Interviewer: The surface in question is a largely helical patch, with an adjoining loop, on a DUF3144 domain-containing protein from Pseudomonadota. The binder covering it is a nanobody.

The target sequence is: MSEEEIDQQFREMADKFIDLANGQAERVNRENVSLALLYAAARFNAFVVASHAKDITAYDADRERAAEYFRGQYQSMLDENMRDYREAFETLPYAHLIPDKSS

The starting nanobody is: QVQLVETGGGLVQPGGSLRLSCTASGFKSSLYISNWVRQAPGKGLEWLSSINNDDGTTTYADSVKGRFTISRDNAKNTLYLQMNSLQPDDTAVYFCARRRLVSTNPNKFYWGQGTQVTVSS

Folding the sequences together gives this model.
Amino acid sequence: MSEEEIDQQFREMADKFIDLANGQAERVNRENVSLALLYAAARFNAFVVASHAKDITAYDADRERAAEYFRGQYQSMLDENMRDYREAFETLPYAHLIPDKSS
Amino acid sequence: QVQLVETGGGLVQPGGSLRLSCTASGFKSSLYISNWVRQAPGKGLEWLSSINNDDGTTTYADSVKGRFTISRDNAKNTLYLQMNSLQPDDTAVYFCARRRLVSTNPNKFYWGQGTQVTVSS
Repeated sequence: MSEEEIDQQFREMADKFIDLANGQAERVNRENVSLALLYAAARFNAFVVASHAKDITAYDADRERAAEYFRGQYQSMLDENMRDYREAFETLPYAHLIPDKSS
Repeated sequence: QVQLVETGGGLVQPGGSLRLSCTASGFKSSLYISNWVRQAPGKGLEWLSSINNDDGTTTYADSVKGRFTISRDNAKNTLYLQMNSLQPDDTAVYFCARRRLVSTNPNKFYWGQGTQVTVSS
């Protein structure tokens, strides 16, 4: 499977989670949905770390490294997505439907 | 299965009016932006108007301001374009197009098949 196909599978999986969150936001406050999604990610991440540990000693030995890894990943993804929305403000949300000079 | 279907096109005389509708199915969220876009014969796509379905904010191209009005009915999952004071150069295929406000691919648009509007004497 090509690198492009792997990236596409990841995005499709992420979109399924996003679709569930979007659906919840029809019924509940979107800020609460956002926090619930953040908690769900933290819970599953913690489960993955625990599932790889042979015992509590191994789990305790790995916890700080694993926490730092997930914080770094989340920060990088959050920064990228916040940059994307910032660009949408600068370029007007609809400008990309209008053919640009280079195409 | 996401689907957008335009209706309401037809033949109209100069100065006349038409109301286009776009009914959506397969969408489960109101977090999207809806658009009307047209393509005149032999020409490229021209963006006309957008509505943020979430907050109701609308924008219009200068060429249609004051003549066209975009609106929506969330209960019917339907987008509208009221076109007044139509002129022959408004003749085109009119498309509705929609994108999600939250997705991993902000450039993914869902398009209808289009409806023909012909303004002629």

How do they meet?

Designer: The target's helices present Arg11, Asp15, Ile18, Asp19, Asn22, Glu26, Arg30 and Tyr85 to the nanobody's binding loops, the CDRs. The nanobody's framework lies near target Leu97. Numbering runs sequentially along each chain, without an antibody scheme. The structures are computed, and every verdict on binding is a prediction from scoring a modelled interface, not a measurement. Each candidate is made from and compared with the reference, the best design so far.

Interviewer: Take L31F in CDR1, where the leucine rests against target Asn22. What happens?

Designer: The candidate ranks far lower than the starting design. No reliable binding arrangement emerges, so I can only infer that the rigid aromatic ring is too bulky for the space leucine occupies.

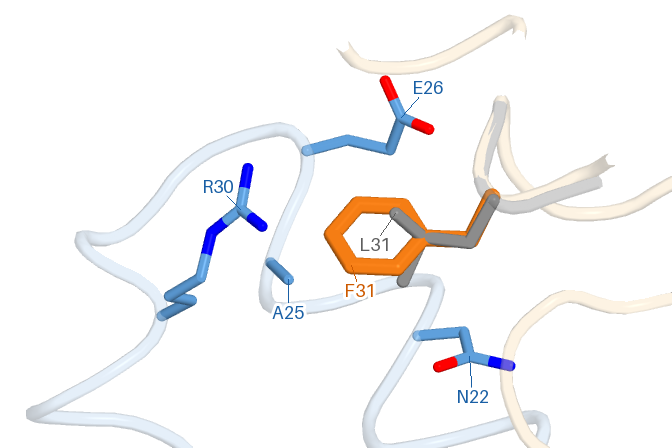
L31F near target Asn22, Ala25, Glu26 and Arg30, with the old side chain gray, the new one orange and target residues blue. Throughout, dashed lines are the polar contacts of just the one model drawn; the discussion ignores those that don't recur across predictions.

Interviewer: Ser50 in CDR2 has no consistent contact with the target. How does S50N fare?

Designer: The predicted effect is strongly negative, and the nanobody's placement becomes uncertain. A residue can matter without touching the target: perhaps only a small side chain fits here.

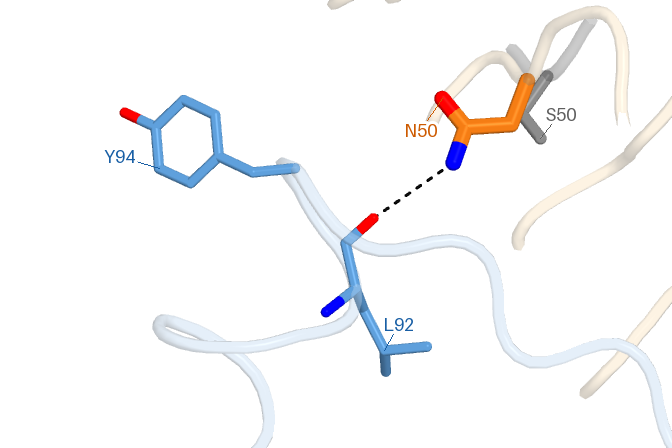
S50N, shown with target Leu92 and Tyr94.

Interviewer: Asp54, also in CDR2, forms a salt bridge with target Arg30. What about D54P?

Designer: The modelled interface deteriorates sharply, leaving no dependable pose. Proline has no charge to pair with the arginine, which is the likely cost, and its ring may also constrain the loop.

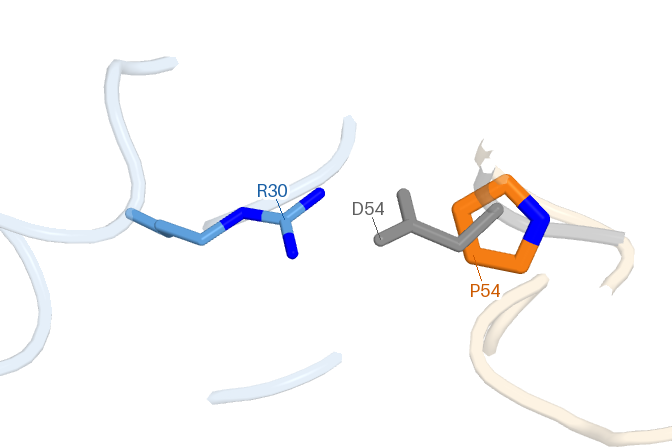
D54P laid onto the reference pose, beside target Arg30.

Interviewer: In CDR3, Thr104 lies against target Arg11 and Asp15, hydrogen bonding to Asp15 through both backbone and side chain. What does T104I do?

Designer: It is far inferior by the score, and its contacts cannot be trusted. Isoleucine keeps threonine's branched shape but lacks the hydroxyl, which suggests that the side-chain bond to target Asp15 matters.

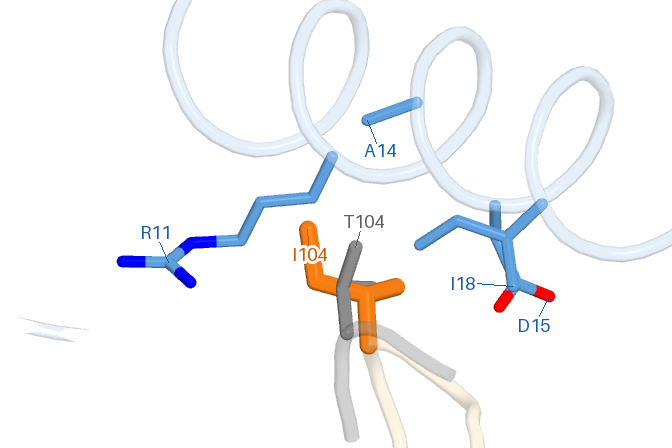
T104I among target Arg11, Ala14, Asp15 and Ile18.

Interviewer: Ser30 in CDR1 makes backbone and side-chain hydrogen bonds to target Glu26. Where does S30G rank?

Designer: Much lower, with no convincing placement on the target. Glycine removes a hydroxyl well suited to a carboxylate and makes the backbone more flexible. Either change could be responsible.

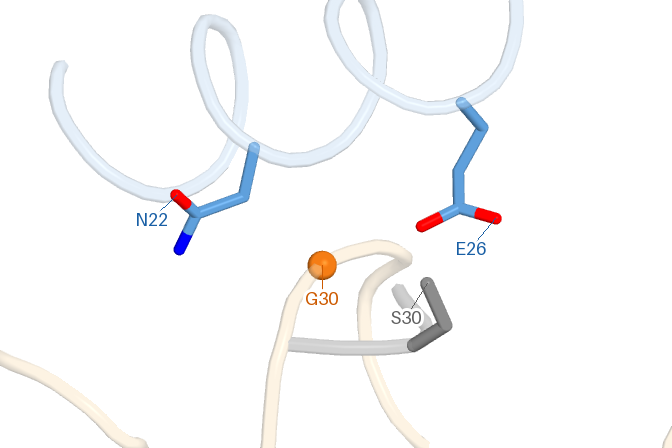
S30G overlaid on the reference pose, with target Asn22 and Glu26.

Interviewer: Back at binder Ser50, which has no regular partner on the target, what comes of S50L?

Designer: The predicted effect is heavily negative, and the complex is poorly defined. Polar asparagine and nonpolar leucine fare alike, so their extra size is a likelier cause than their polarity.

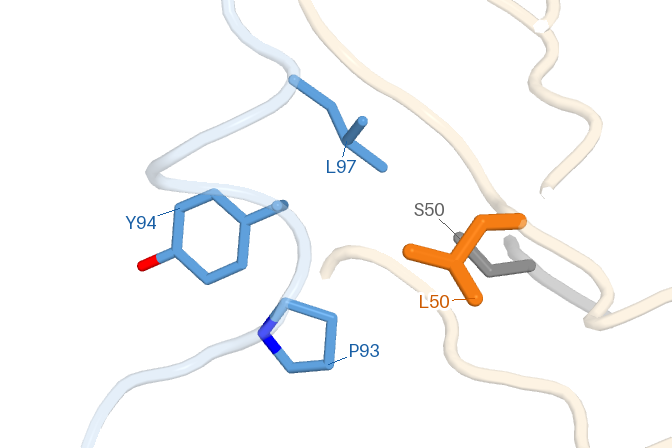
S50L, shown with target Pro93, Tyr94 and Leu97.

Interviewer: Ser29 in CDR1 hydrogen bonds to target Glu26. How does S29D compare?

Designer: It ranks higher and becomes the reference. Asp29 loses that hydrogen bond but nestles against target Asn22 and Glu26, while binder Thr104 gains contact with target Ala14. The new carboxylate sits near the negative charge of Glu26, which would normally be unfavorable. The added packing may outweigh the repulsion, though the contacts do not fully explain the gain.

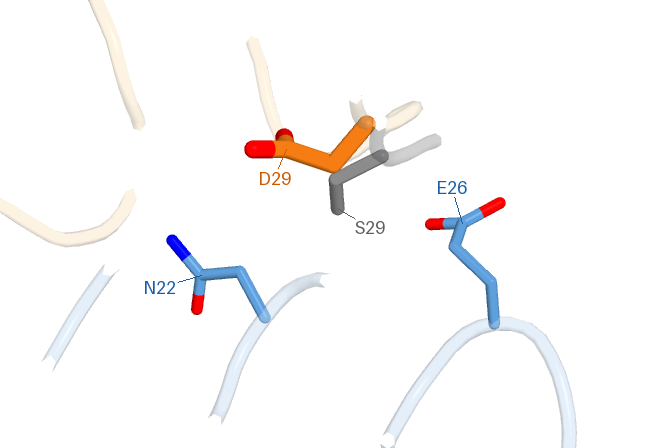
S29D beside target Asn22 and Glu26.

Interviewer: With S29D carried forward, consider N52D. This CDR2 asparagine makes no lasting target contact.

Designer: That candidate is much inferior by the score and has no trustworthy pose. No lost contact accounts for it. Possibly another negative charge near binder Asp54 and Asp55 disturbs the loop.

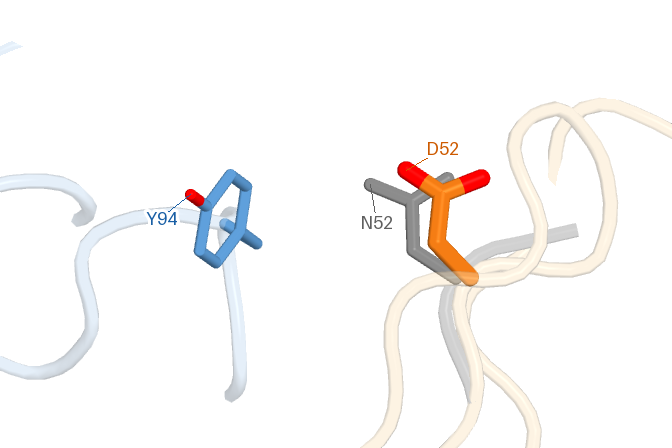
N52D laid onto the reference pose, near target Tyr94.

Interviewer: What about D54L, at the binder aspartate that pairs with target Arg30?

Designer: It ranks far below the reference, with the binding geometry unresolved. Leucine is roughly aspartate's shape but uncharged. Since it fares like proline without restricting the backbone, the missing salt bridge is the simplest explanation for both.

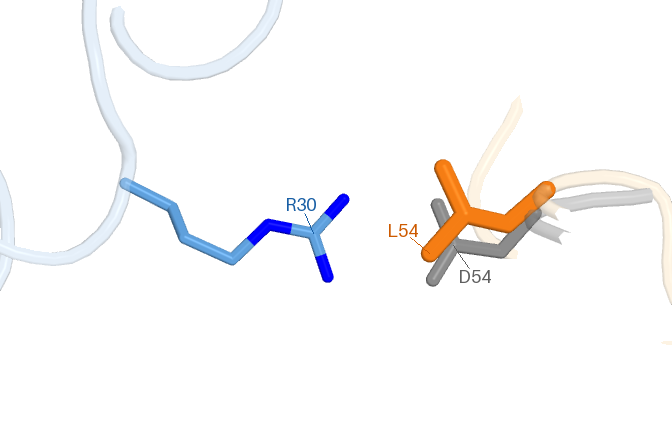
D54L overlaid on the reference pose, beside target Arg30.

Interviewer: Phe109 in CDR3 leans on target Leu97. What is the result of F109L?

Designer: The modelled interface improves, so the reference now carries S29D and F109L. Leu109 only grazes target Leu97, so direct contact does not account for the result. A smaller hydrophobic side chain might let CDR3 settle more comfortably.

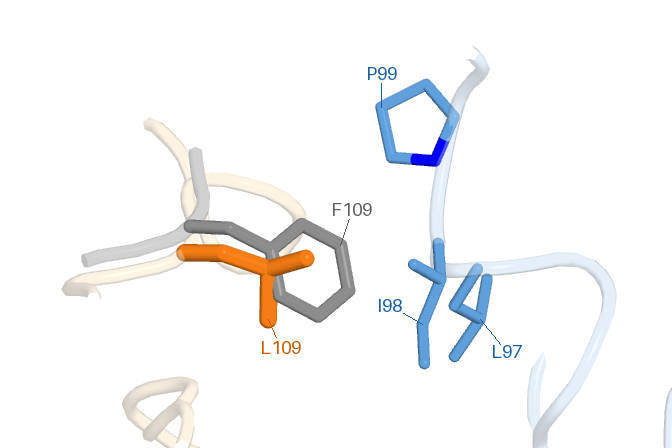
F109L with target Leu97, Ile98 and Pro99.

Interviewer: Ser103 in CDR3 just brushes target Asp15 and Ile18. How does S103D do?

Designer: The predicted effect is negative, and the reference stands. Asp103 makes the same marginal contacts, but it brings a negative charge toward target Asp15, plausibly with no new packing to compensate.

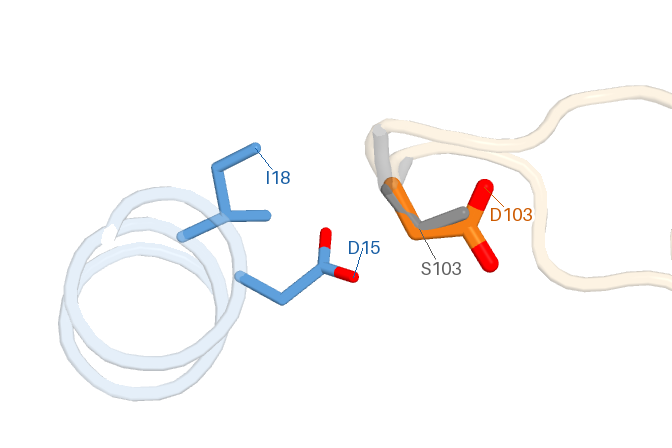
S103D next to target Asp15 and Ile18.

Interviewer: Binder Thr104 now touches target Arg11, Ala14 and Asp15, still hydrogen bonding to Asp15. What follows from T104E?

Designer: The modelled interface deteriorates badly. Glu104 still meets target Arg11 and Asp15 and keeps the backbone bond, but the side-chain bond and the Ala14 contact are gone. Glutamate is probably too long, and its carboxylate cannot donate a hydrogen bond as threonine's hydroxyl does.

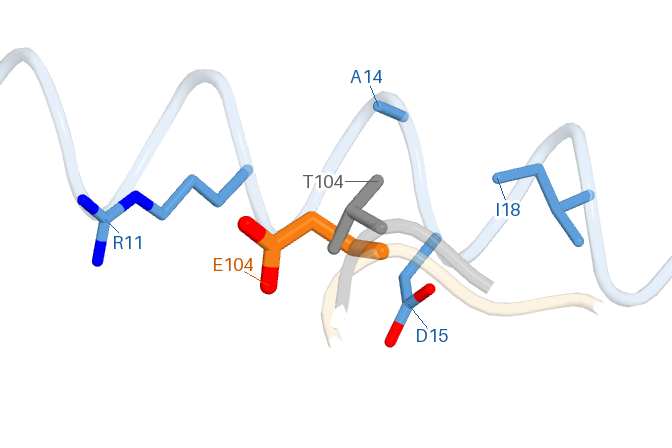
T104E among target Arg11, Ala14, Asp15 and Ile18.

Interviewer: Leu101 in CDR3 has a backbone hydrogen bond to target Tyr85. And L101V?

Designer: It ranks far lower. Val101 keeps the bond and adds packing against Tyr85, but the nanobody shifts. Binder Lys28 gains contact with target Asp19 and a backbone bond to target Asn22, and binder Ser30 also bonds to Asn22. Meanwhile, binder Asp29 leaves target Asn22 and Glu26. Valine branches closer to the backbone and may reshape CDR3, so that new contacts come at the expense of overall fit.

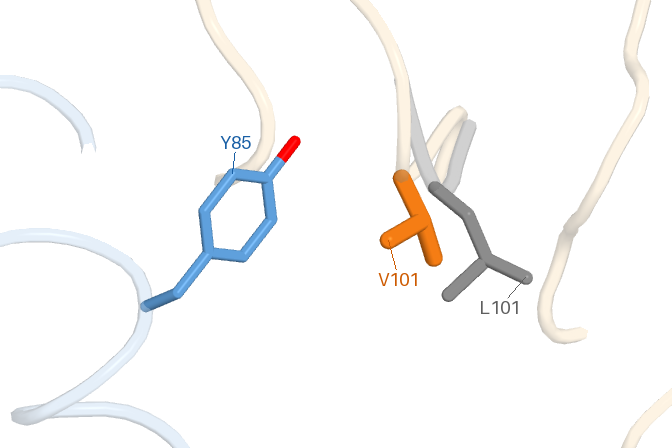
L101V beside target Tyr85.

Interviewer: What does T104K do to the binder threonine that sits against target Arg11, Ala14 and Asp15?

Designer: By the score it is far inferior, and no credible pose appears. Lysine could in principle pair with target Asp15, but it is long and would bring a positive charge near target Arg11. Opposite charge alone seems no substitute for a short, well-placed hydroxyl.

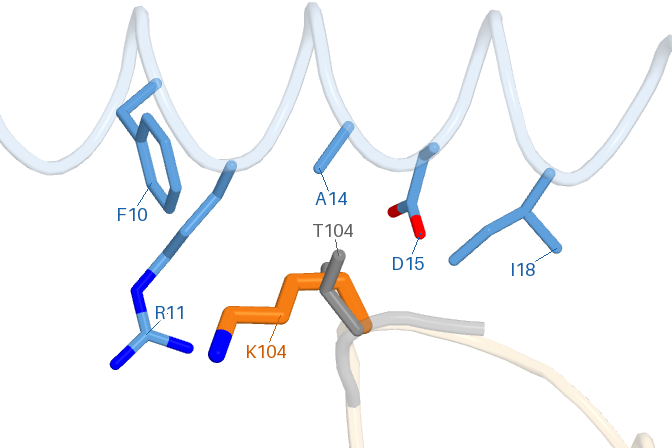
T104K with target Phe10, Arg11, Ala14, Asp15 and Ile18.

Interviewer: Binder Asp29 contacts target Asn22 and Glu26, close to the latter's like charge. How does D29L turn out?

Designer: The predicted effect is severely negative, with the nanobody's position in doubt. Leucine removes the charge conflict, yet both serine and aspartate rank well above it. I infer that this polar patch suits a short, polar side chain.

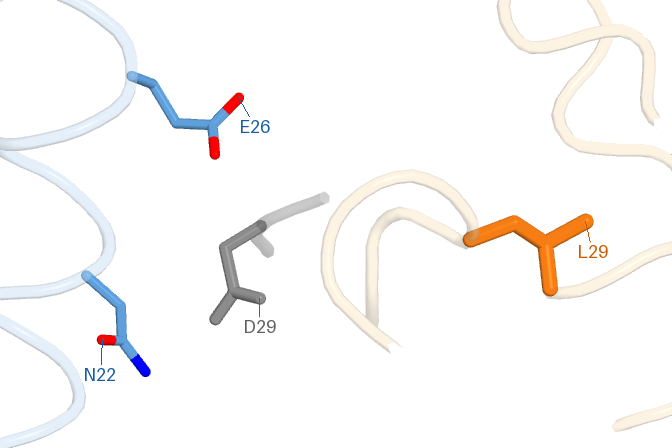
D29L laid onto the reference pose, with target Asn22 and Glu26.

Interviewer: And T104P, replacing the binder threonine that bonds to target Asp15 and touches Arg11 and Ala14?

Designer: The candidate ranks much lower. Pro104 rests on target Asp15 and Ile18 and makes a backbone bond to target Arg11, while binder Arg100 gains a salt bridge to Asp15. Proline has neither a hydroxyl nor a backbone NH, and the new contacts apparently cannot make up for threonine's bonds to Asp15.

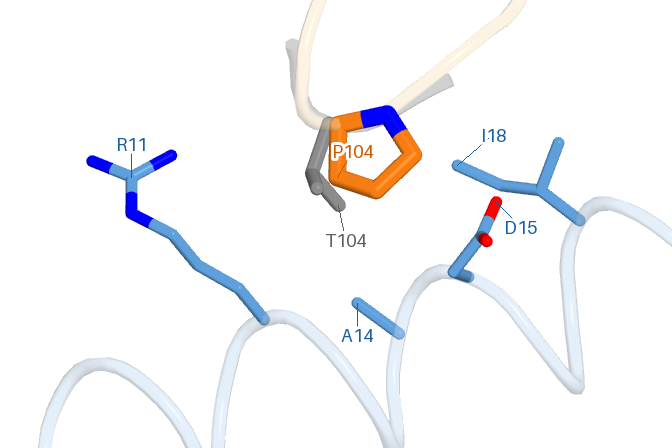
T104P among target Arg11, Ala14, Asp15 and Ile18.

Interviewer: Which design ranks highest overall?

Designer: The one carrying S29D and F109L. It ranks far higher than the start, though its interface is predicted with only moderate confidence.

Its sequence is: QVQLVETGGGLVQPGGSLRLSCTASGFKDSLYISNWVRQAPGKGLEWLSSINNDDGTTTYADSVKGRFTISRDNAKNTLYLQMNSLQPDDTAVYFCARRRLVSTNPNKLYWGQGTQVTVSS

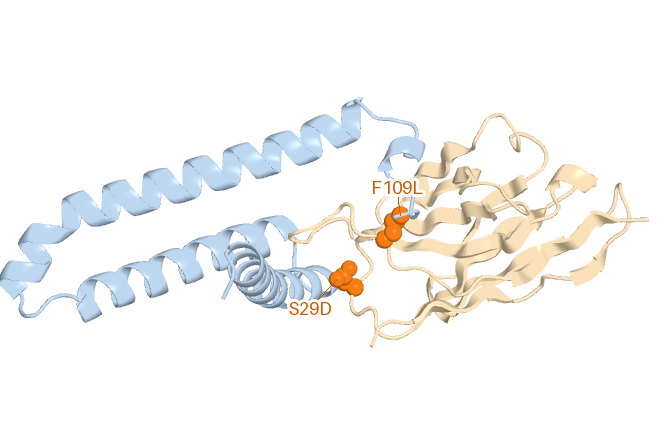
The whole final complex, with the target pale blue, the binder pale orange and the side chains from S29D and F109L as orange spheres.

Interviewer: So what does this target want from a binder?

Designer: The predictions favor closely matched polar partners along its helical face. In CDR3, that means Thr104 offering a compact hydroxyl to target Asp15. In CDR1, it means the Ser30 hydroxyl at target Glu26, a short polar residue at 29, preferably aspartate, and leucine over phenylalanine at 31. In CDR2, it means the negative charge of Asp54 opposite target Arg30.

Other modelled contacts go untested by these edits. Binder Arg100 pairs with target Asp19, and binder Val102 covers target Ile18 while making a backbone bond to Asn22. Binder Arg99 lies against target Leu97, and framework Val37 and Trp47 give target Ile98 a hydrophobic surface.

Around those contacts, the predictions favor a small residue at binder position 50, asparagine over aspartate at 52, leucine over valine at 101 and leucine over phenylalanine at 109. They disfavor an aspartate at 103, stripping the hydroxyl from 30 or 104, and putting a nonpolar side chain at 29 or 54.